Engineer: This site on a GGDEF domain-containing protein mixes greasy helix and strand side chains with charged residues and exposed loop backbone. How does a binder cover the hydrocarbon without stranding the polar groups? We start from an 84-residue helical minibinder.

Target: MTEDLAALDRFTTVLEWLLAVRERRIELANVVLIHVCFHDRQRLGDAYGASEAHHMLAELGNRLRQAFRKSDLVARDGTDFWILIPYEVPATVTERVATLVDMAAKDGLDIVDRDIGFYSLAGTDSGDEAFTSAAAFLDYLKQHEQTTYRWQHVQLAT

Starting binder: MRELLRQFQRLYRYVKRIVPRPAHSGRMSTETRWEILSLLQFLREILKYFIRSLSRSGSPEDREIARILERLARRVERLIRRIE

Backbone model:
Amino acid sequence: MTEDLAALDRFTTVLEWLLAVRERRIELANVVLIHVCFHDRQRLGDAYGASEAHHMLAELGNRLRQAFRKSDLVARDGTDFWILIPYEVPATVTERVATLVDMAAKDGLDIVDRDIGFYSLAGTDSGDEAFTSAAAFLDYLKQHEQTTYRWQHVQLAT
Amino acid sequence: MRELLRQFQRLYRYVKRIVPRPAHSGRMSTETRWEILSLLQFLREILKYFIRSLSRSGSPEDREIARILERLARRVERLIRRIE
């Protein structure tokens, strides 16, 4: 088993535990889940080949791990990155993630669109669906994610 | 709140299973060591929150659960020291 798969398994085990706690209506104050995704995995593979595309994504994963606290969990699943922050979300978290994603884009990932999603796991207001697995929950977020900002939007605003 | 205690005990058992015994901790890759430390520190932060919240509760049962979680937090600290 690769270290990426082992890290993802540990991440989803914690997330499934969090979902079980939330299902029992136990408050999870200020737990945040962050999603970074790069769209069009096939275009990355066509442009760079599977091996180079993997290395570019793995490098972003390493930079994310180094930029977050040791208590924050970072995992990669293909072209998706997931970050769990247990408490005290930094006020600058959006800028930090955007900066690292922009750096990765300039290193070659700019040939595909990218999105960053921010989700609170606090309380019981996760919509109408009860989730029994972390995998189902993450798939739901991917299908219902609204773009939080775009590359051009962030650069023009700053 | 007894369901909260059961959930923490389940997560702790999982985490304890993946942390190697002291005799084997040197065989872990640097990346795996960091990942496991992150998981332990994540658990510690969530424990801190619930211990504080339950310790301030008017319910004697909630305060008792907080004391049990404090013991669990000390066990998590020992695991962190084992592999850091």

Analyst: That is the balance to judge at each position. Every structure and binding outcome here is computed from models of the complex, not measured. The binder engages mainly through its first and third helices, and each trial mutates the incumbent, meaning the best design so far.

Engineer: What does Q41Y+E45K do?

Analyst: The modelled interface improves, and this becomes the incumbent. Both mutations sit in the third helix. Y41 lies against target K70 and S71, as the glutamine did, perhaps offering a broader surface. K45 keeps the contact with target P86 but brings a positive charge near target R69, hardly an obvious gain. Neither mutation can take the credit alone.

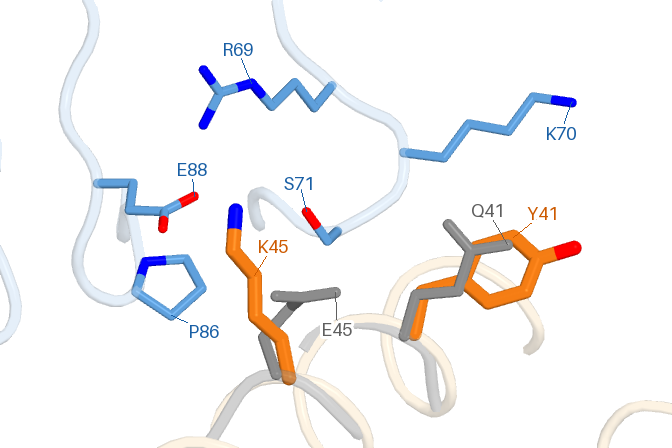
Q41Y+E45K beside target R69, K70, S71 and P86, with old side chains gray, new ones orange and target residues blue. Only one of the repeated predictions is pictured each time, with dashes for its possible hydrogen bonds; a bond that most other predictions lack is treated as absent in the text.

Engineer: And R10T+F42L?

Analyst: The predicted effect is strongly negative, with no reliable placement of the binder. Its R10, in the first helix, had no steady partner, whereas F42, in the third, nestled among target V14, S71, L73, L84 and P86. I suspect leucine underfills that mostly hydrophobic pocket, though the pair leaves the cause open.

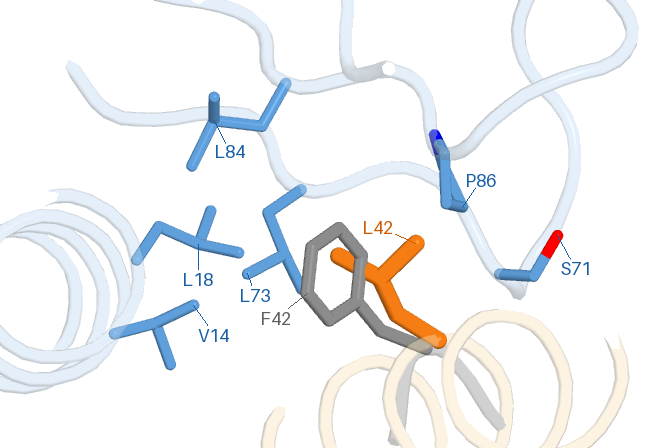
F42L laid onto the earlier pose, among target V14, L73, L84 and P86.

Engineer: What about F42H alone?

Analyst: It is predicted to be severely damaging, and again the complex has no dependable arrangement. This isolates position 42. Histidine keeps a flat ring, but it is smaller and polar, and its nitrogens would probably lack partners among the target's hydrocarbon side chains.

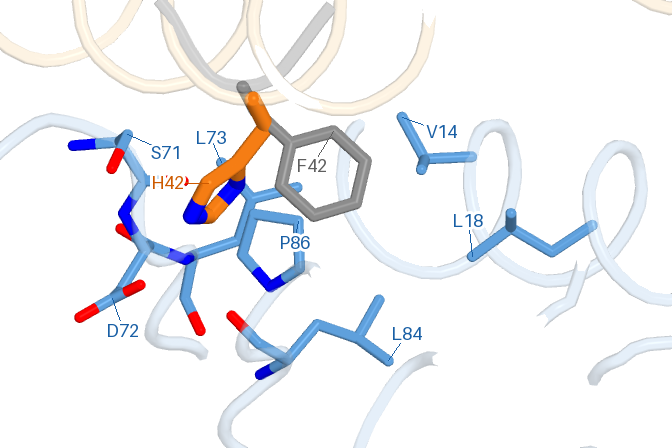
F42H laid onto the earlier pose, near target V14, S71, L73 and P86.

Engineer: How does I18L+F42Y fare?

Analyst: It underperforms badly in silico, and the binding geometry becomes uncertain. Binder I18, in the first helix, rested against target R10, and leucine changes its branching. Tyrosine adds a hydroxyl to the ring at 42, which the pocket may have no room or partner for. Either mutation could contribute.

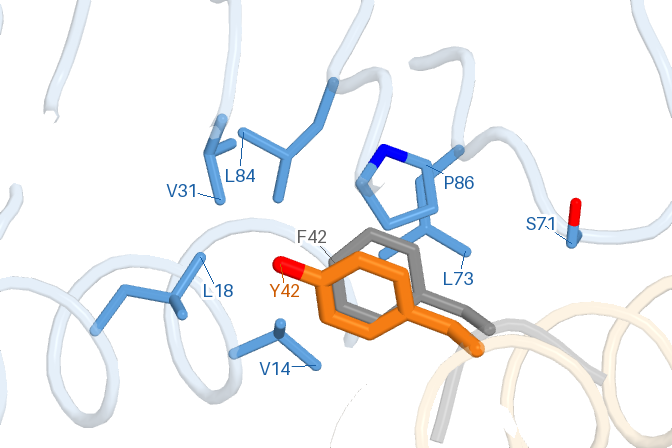
F42Y with target V14, L18, V31, L73, L84 and P86.

Engineer: What happens with W34Y?

Analyst: It is predicted to be neutral, so W34 stays. Either ring at this third-helix position leans on target K70, suggesting that the smaller aromatic covers the lysine's chain adequately.

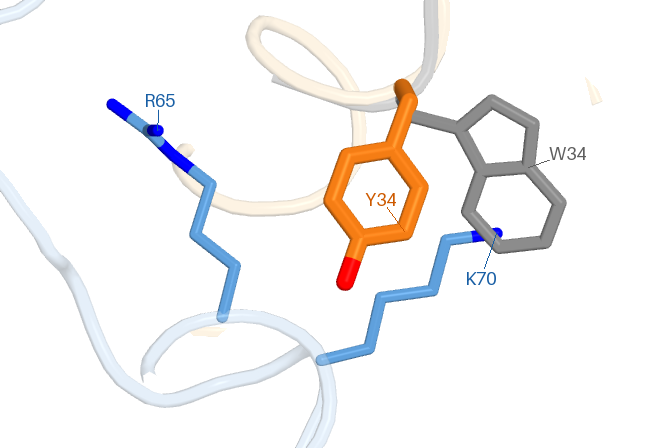
W34Y beside target R65 and K70.

Engineer: And Y41Q+F42R?

Analyst: The modelled interface deteriorates sharply, leaving no trustworthy pose. Glutamine replaces the ring against target K70 and S71, but the starting design docked with that same glutamine. The likelier culprit is arginine at 42, which would put a charge into the greasy pocket.

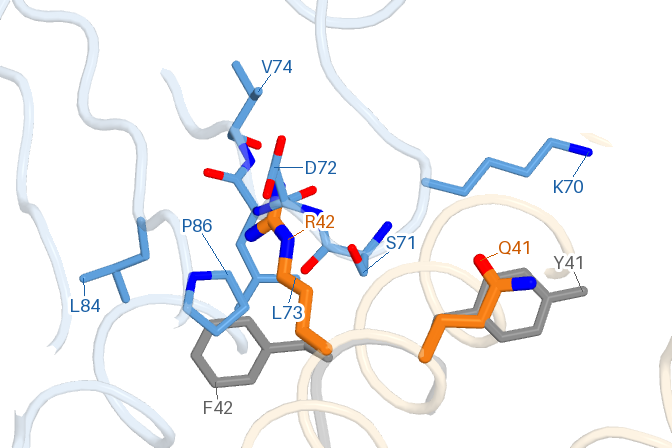
Y41Q+F42R laid onto the earlier pose, near target K70, S71, L73, L84 and P86.

Engineer: What comes of L11A+I46M?

Analyst: The pair is predicted to be deleterious. In the first helix, A11 still touches target W17, as leucine did. In the third, M46 retains isoleucine's contacts with target W17, P86 and Y87, though binder F50 loses target W17 and V21. A smaller side chain and a more flexible one may loosen the fit around the tryptophan, but their shares cannot be separated.

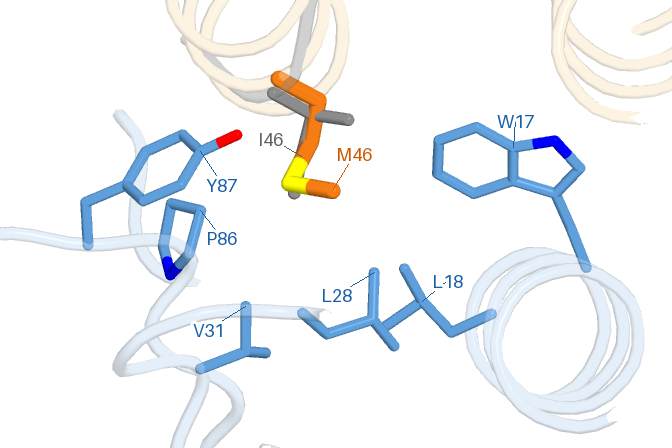
I46M with target W17, L28, P86 and Y87.

Engineer: What does S38H do?

Analyst: It is predicted to be tolerated, without displacing the incumbent. From the third helix, serine hydrogen-bonds to the backbone of target K70 and D72. Histidine keeps the K70 bond and rests against that residue, but loses D72, plausibly an even trade.

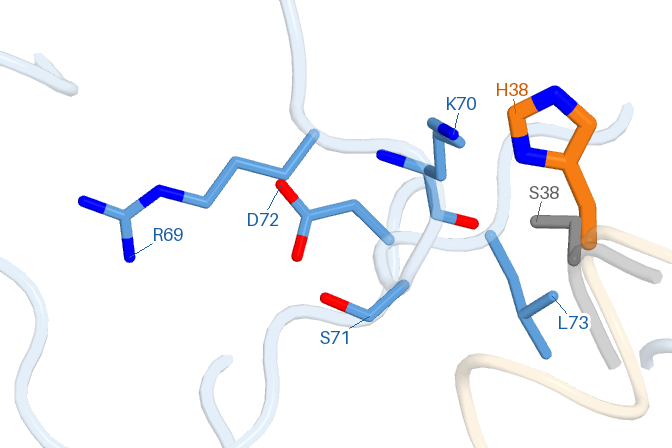
S38H beside target K70, S71 and D72.

Engineer: And F50H?

Analyst: This outperforms the incumbent in silico and is carried forward. F50, in the third helix, touched target W17, V21, L28 and Y87. Histidine keeps only L28 and adds a hydrogen bond to the backbone of target A29. I infer that a compact polar ring suits this loop, where exposed backbone offers a partner.

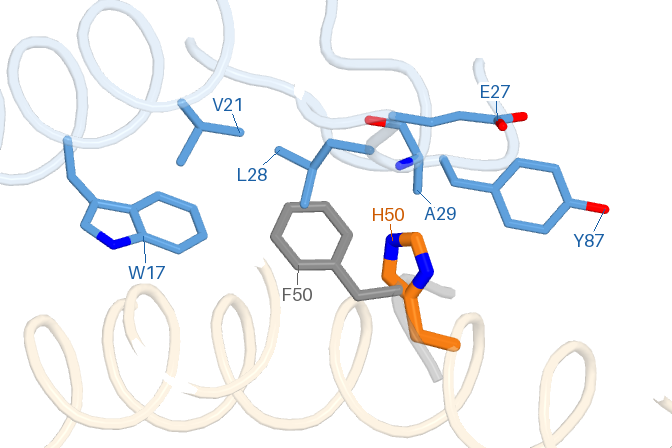
F50H with target W17, V21, L28, A29 and Y87.

Engineer: How about E3Y?

Analyst: The predicted effect is negative, and large. Binder E3, early in the first helix, lay against target I26. Tyrosine touches both I26 and target R24, yet binder H50 loses its backbone bond and F42 loses target V31. The bulky ring may shift the binder's seating, and it also removes a negative charge near an arginine.

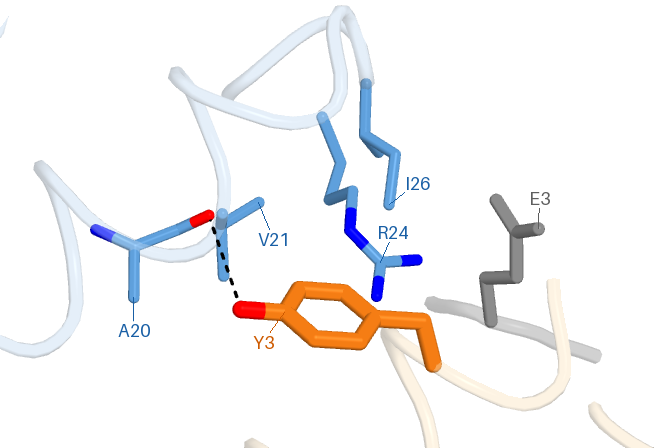
E3Y near target V21, R24 and I26.

Engineer: What about L4E+E35Q?

Analyst: The modelled interface holds about level, so neither is kept. In the first helix, E4 touches target I26 just as leucine did. In the third, E35 gives up salt bridges to target R10 and R65, while Q35 hydrogen-bonds to that R10 and the backbone of target E3, and touches target A7. The bridges look replaceable, unless the mutations offset each other.

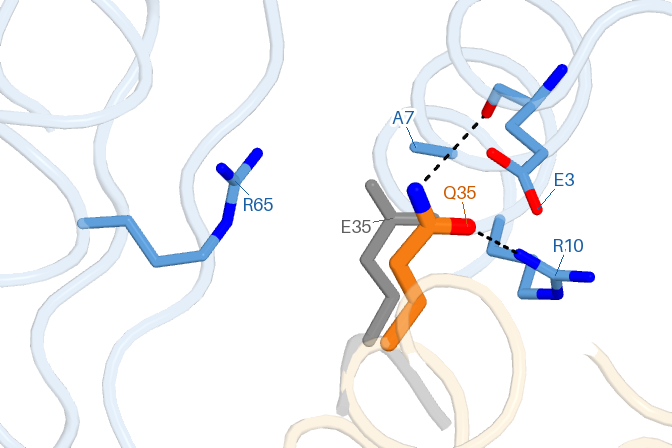
E35Q with target E3, A7, R10 and R65.

Engineer: And E31D+I46E?

Analyst: Together they are predicted to be highly deleterious. Binder E31, in the third helix, sat near the like charge of target E3, and the shorter aspartate has no steady contact. Position 46 leaves target L28 and P86 for W17, while binder F42 loses target V31 and L73 and H50 loses its backbone bond. A carboxylate in this hydrophobic patch is the more plausible cause, though it is not isolated.

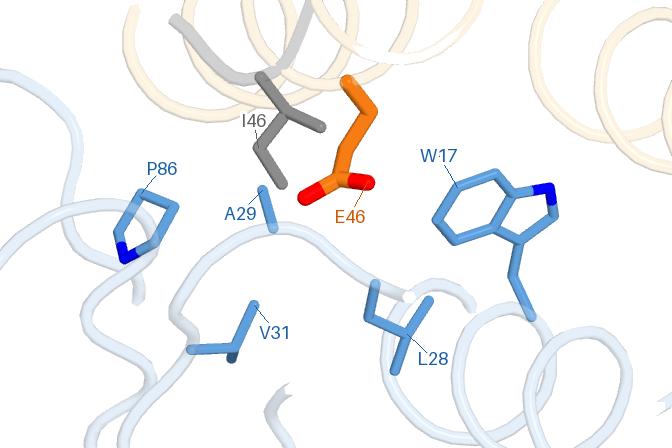
I46E among target W17, L28, V31 and P86.

Engineer: What does R10Q do?

Analyst: It is predicted to be neutral, and the incumbent stands. Binder R10 sits near the positive charge of target R24, while glutamine finds no lasting partner. Any repulsion relieved is apparently too weak to matter.

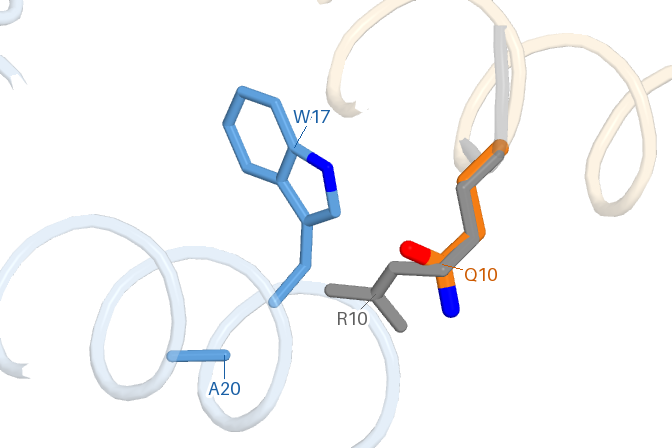
R10Q near target W17 and A20.

Engineer: How does Q7D+I36K fare?

Analyst: It underperforms in silico. In the first helix, D7 preserves glutamine's backbone hydrogen bond with target W17 and its contacts with W17 and V21, and adds a salt bridge to target R24. In the third, I36 lay against target R10, which lysine only grazes. Lost packing or the cost of desolvating new charges may outweigh the bridge, but neither mutation is tested alone.

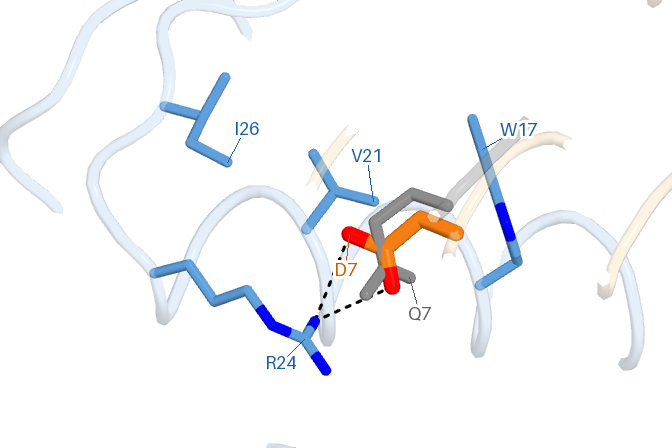
Q7D with target W17, V21, R24 and I26.

Engineer: And L4Y?

Analyst: The modelled interface deteriorates greatly. Leucine touched target I26, but tyrosine moves to target R24 and R25. Binder Q7 stops packing against target W17, and binder S29 loses its hydrogen bond to target E3. Since glutamate was accommodated here in a paired trial, the problem is probably bulk displacing the helix rather than added polarity.

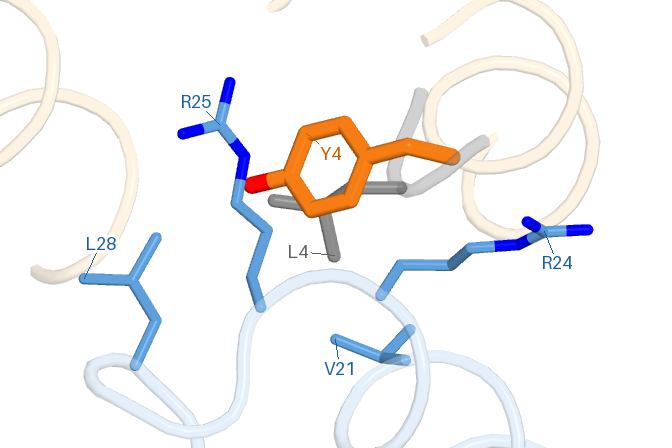
L4Y near target V21, R24, R25 and L28, with the old binder laid onto the new pose.

Engineer: What about R10I?

Analyst: It is predicted to be tolerated, with no gain to keep. Isoleucine removes the charge near target R24 and only brushes target W17. With glutamine also neutral, this binder position looks peripheral, which strengthens the suspicion that F42L drove the earlier loss with R10T.

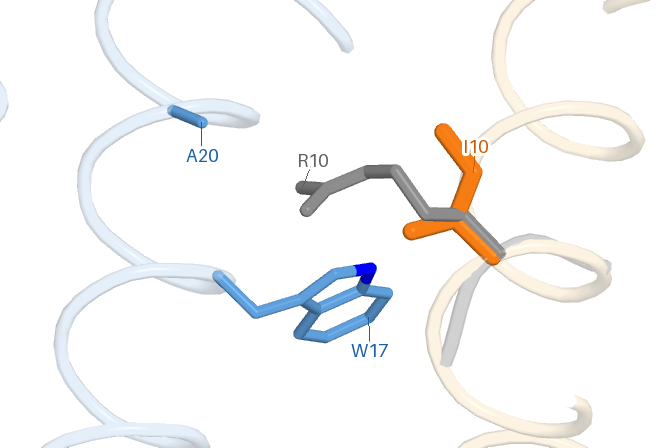
R10I near target W17 and A20.

Engineer: What happens with I18K?

Analyst: It is predicted to be very damaging. Isoleucine lay against target R10, whereas lysine loses that contact and scarcely reaches target D9. Binder F42 and I46 also lose target V31 and L28, respectively. Isoleucine's shape probably helps seat the helix against the arginine's hydrocarbon stem, where another positive charge would be unwelcome.

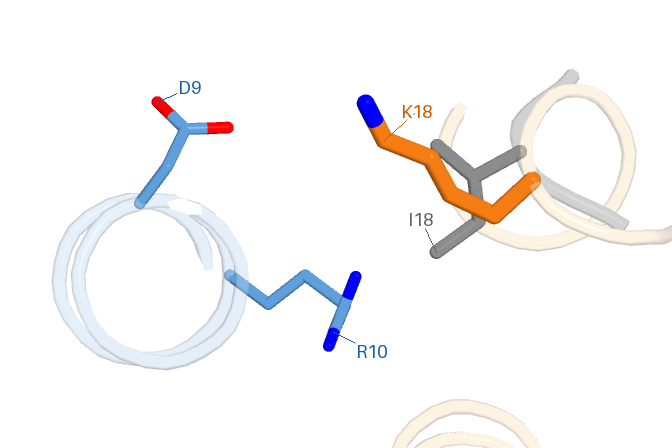
I18K beside target D9 and R10.

Engineer: And H50Y?

Analyst: The predicted effect is negative, so H50 remains. Tyrosine keeps the bond to the backbone of target A29 and adds one to that of target E27, but shifts its packing from target L28 to E27. Binder I46 loses L28 too. Hydrogen bonding alone therefore seems insufficient, and histidine's smaller size probably matters as well.

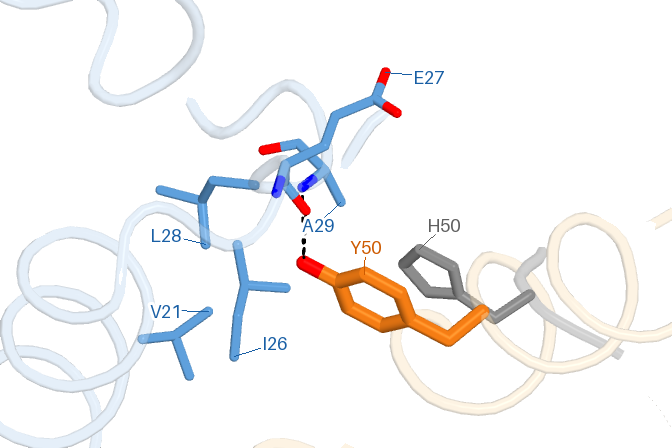
H50Y with target I26, E27, L28 and A29.

Engineer: Which design comes out best overall?

Analyst: The one carrying Q41Y+E45K+F50H. It is predicted to be far better than the start, with a confidently modelled interface.

Final binder: MRELLRQFQRLYRYVKRIVPRPAHSGRMSTETRWEILSLLYFLRKILKYHIRSLSRSGSPEDREIARILERLARRVERLIRRIE

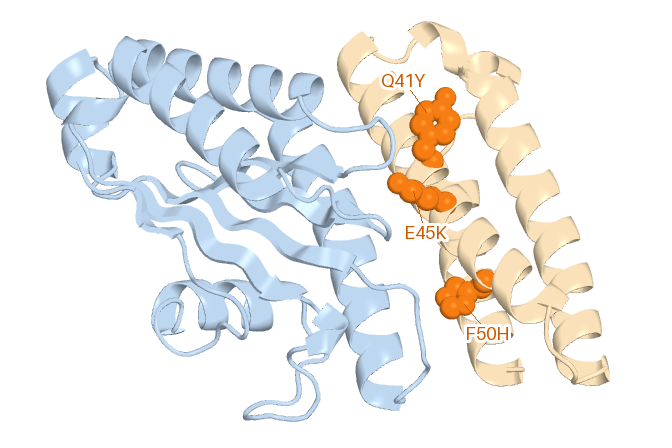
The whole final complex, with the target pale blue, the binder pale orange and side chains that differ from the start as orange spheres.

Engineer: So what does this target want from a binder?

Analyst: The predictions favor phenylalanine at binder position 42, set among target V14, V31, L73 and P86. Every variant replacing it fares far worse, although only histidine is tested alone. They favor compact, polar histidine at 50 against the target's L28 and A29, and isoleucine at 18 against the target's R10. Tyrosine at 41 and lysine at 45 are supported as a pair. Paired trials also argue, less firmly, for keeping binder Q7 and L11 against target W17, I36 against target R10, and I46 against target L28 and P86.

Binder positions 10, 34, 35 and 38 appear more forgiving. The predictions disfavor bulky tyrosine at 3 or 4, lysine at 18, and polar or charged groups in the pocket around 42 and probably 46. An extra hydrogen bond or salt bridge is not expected to help if the surrounding hydrophobic fit suffers.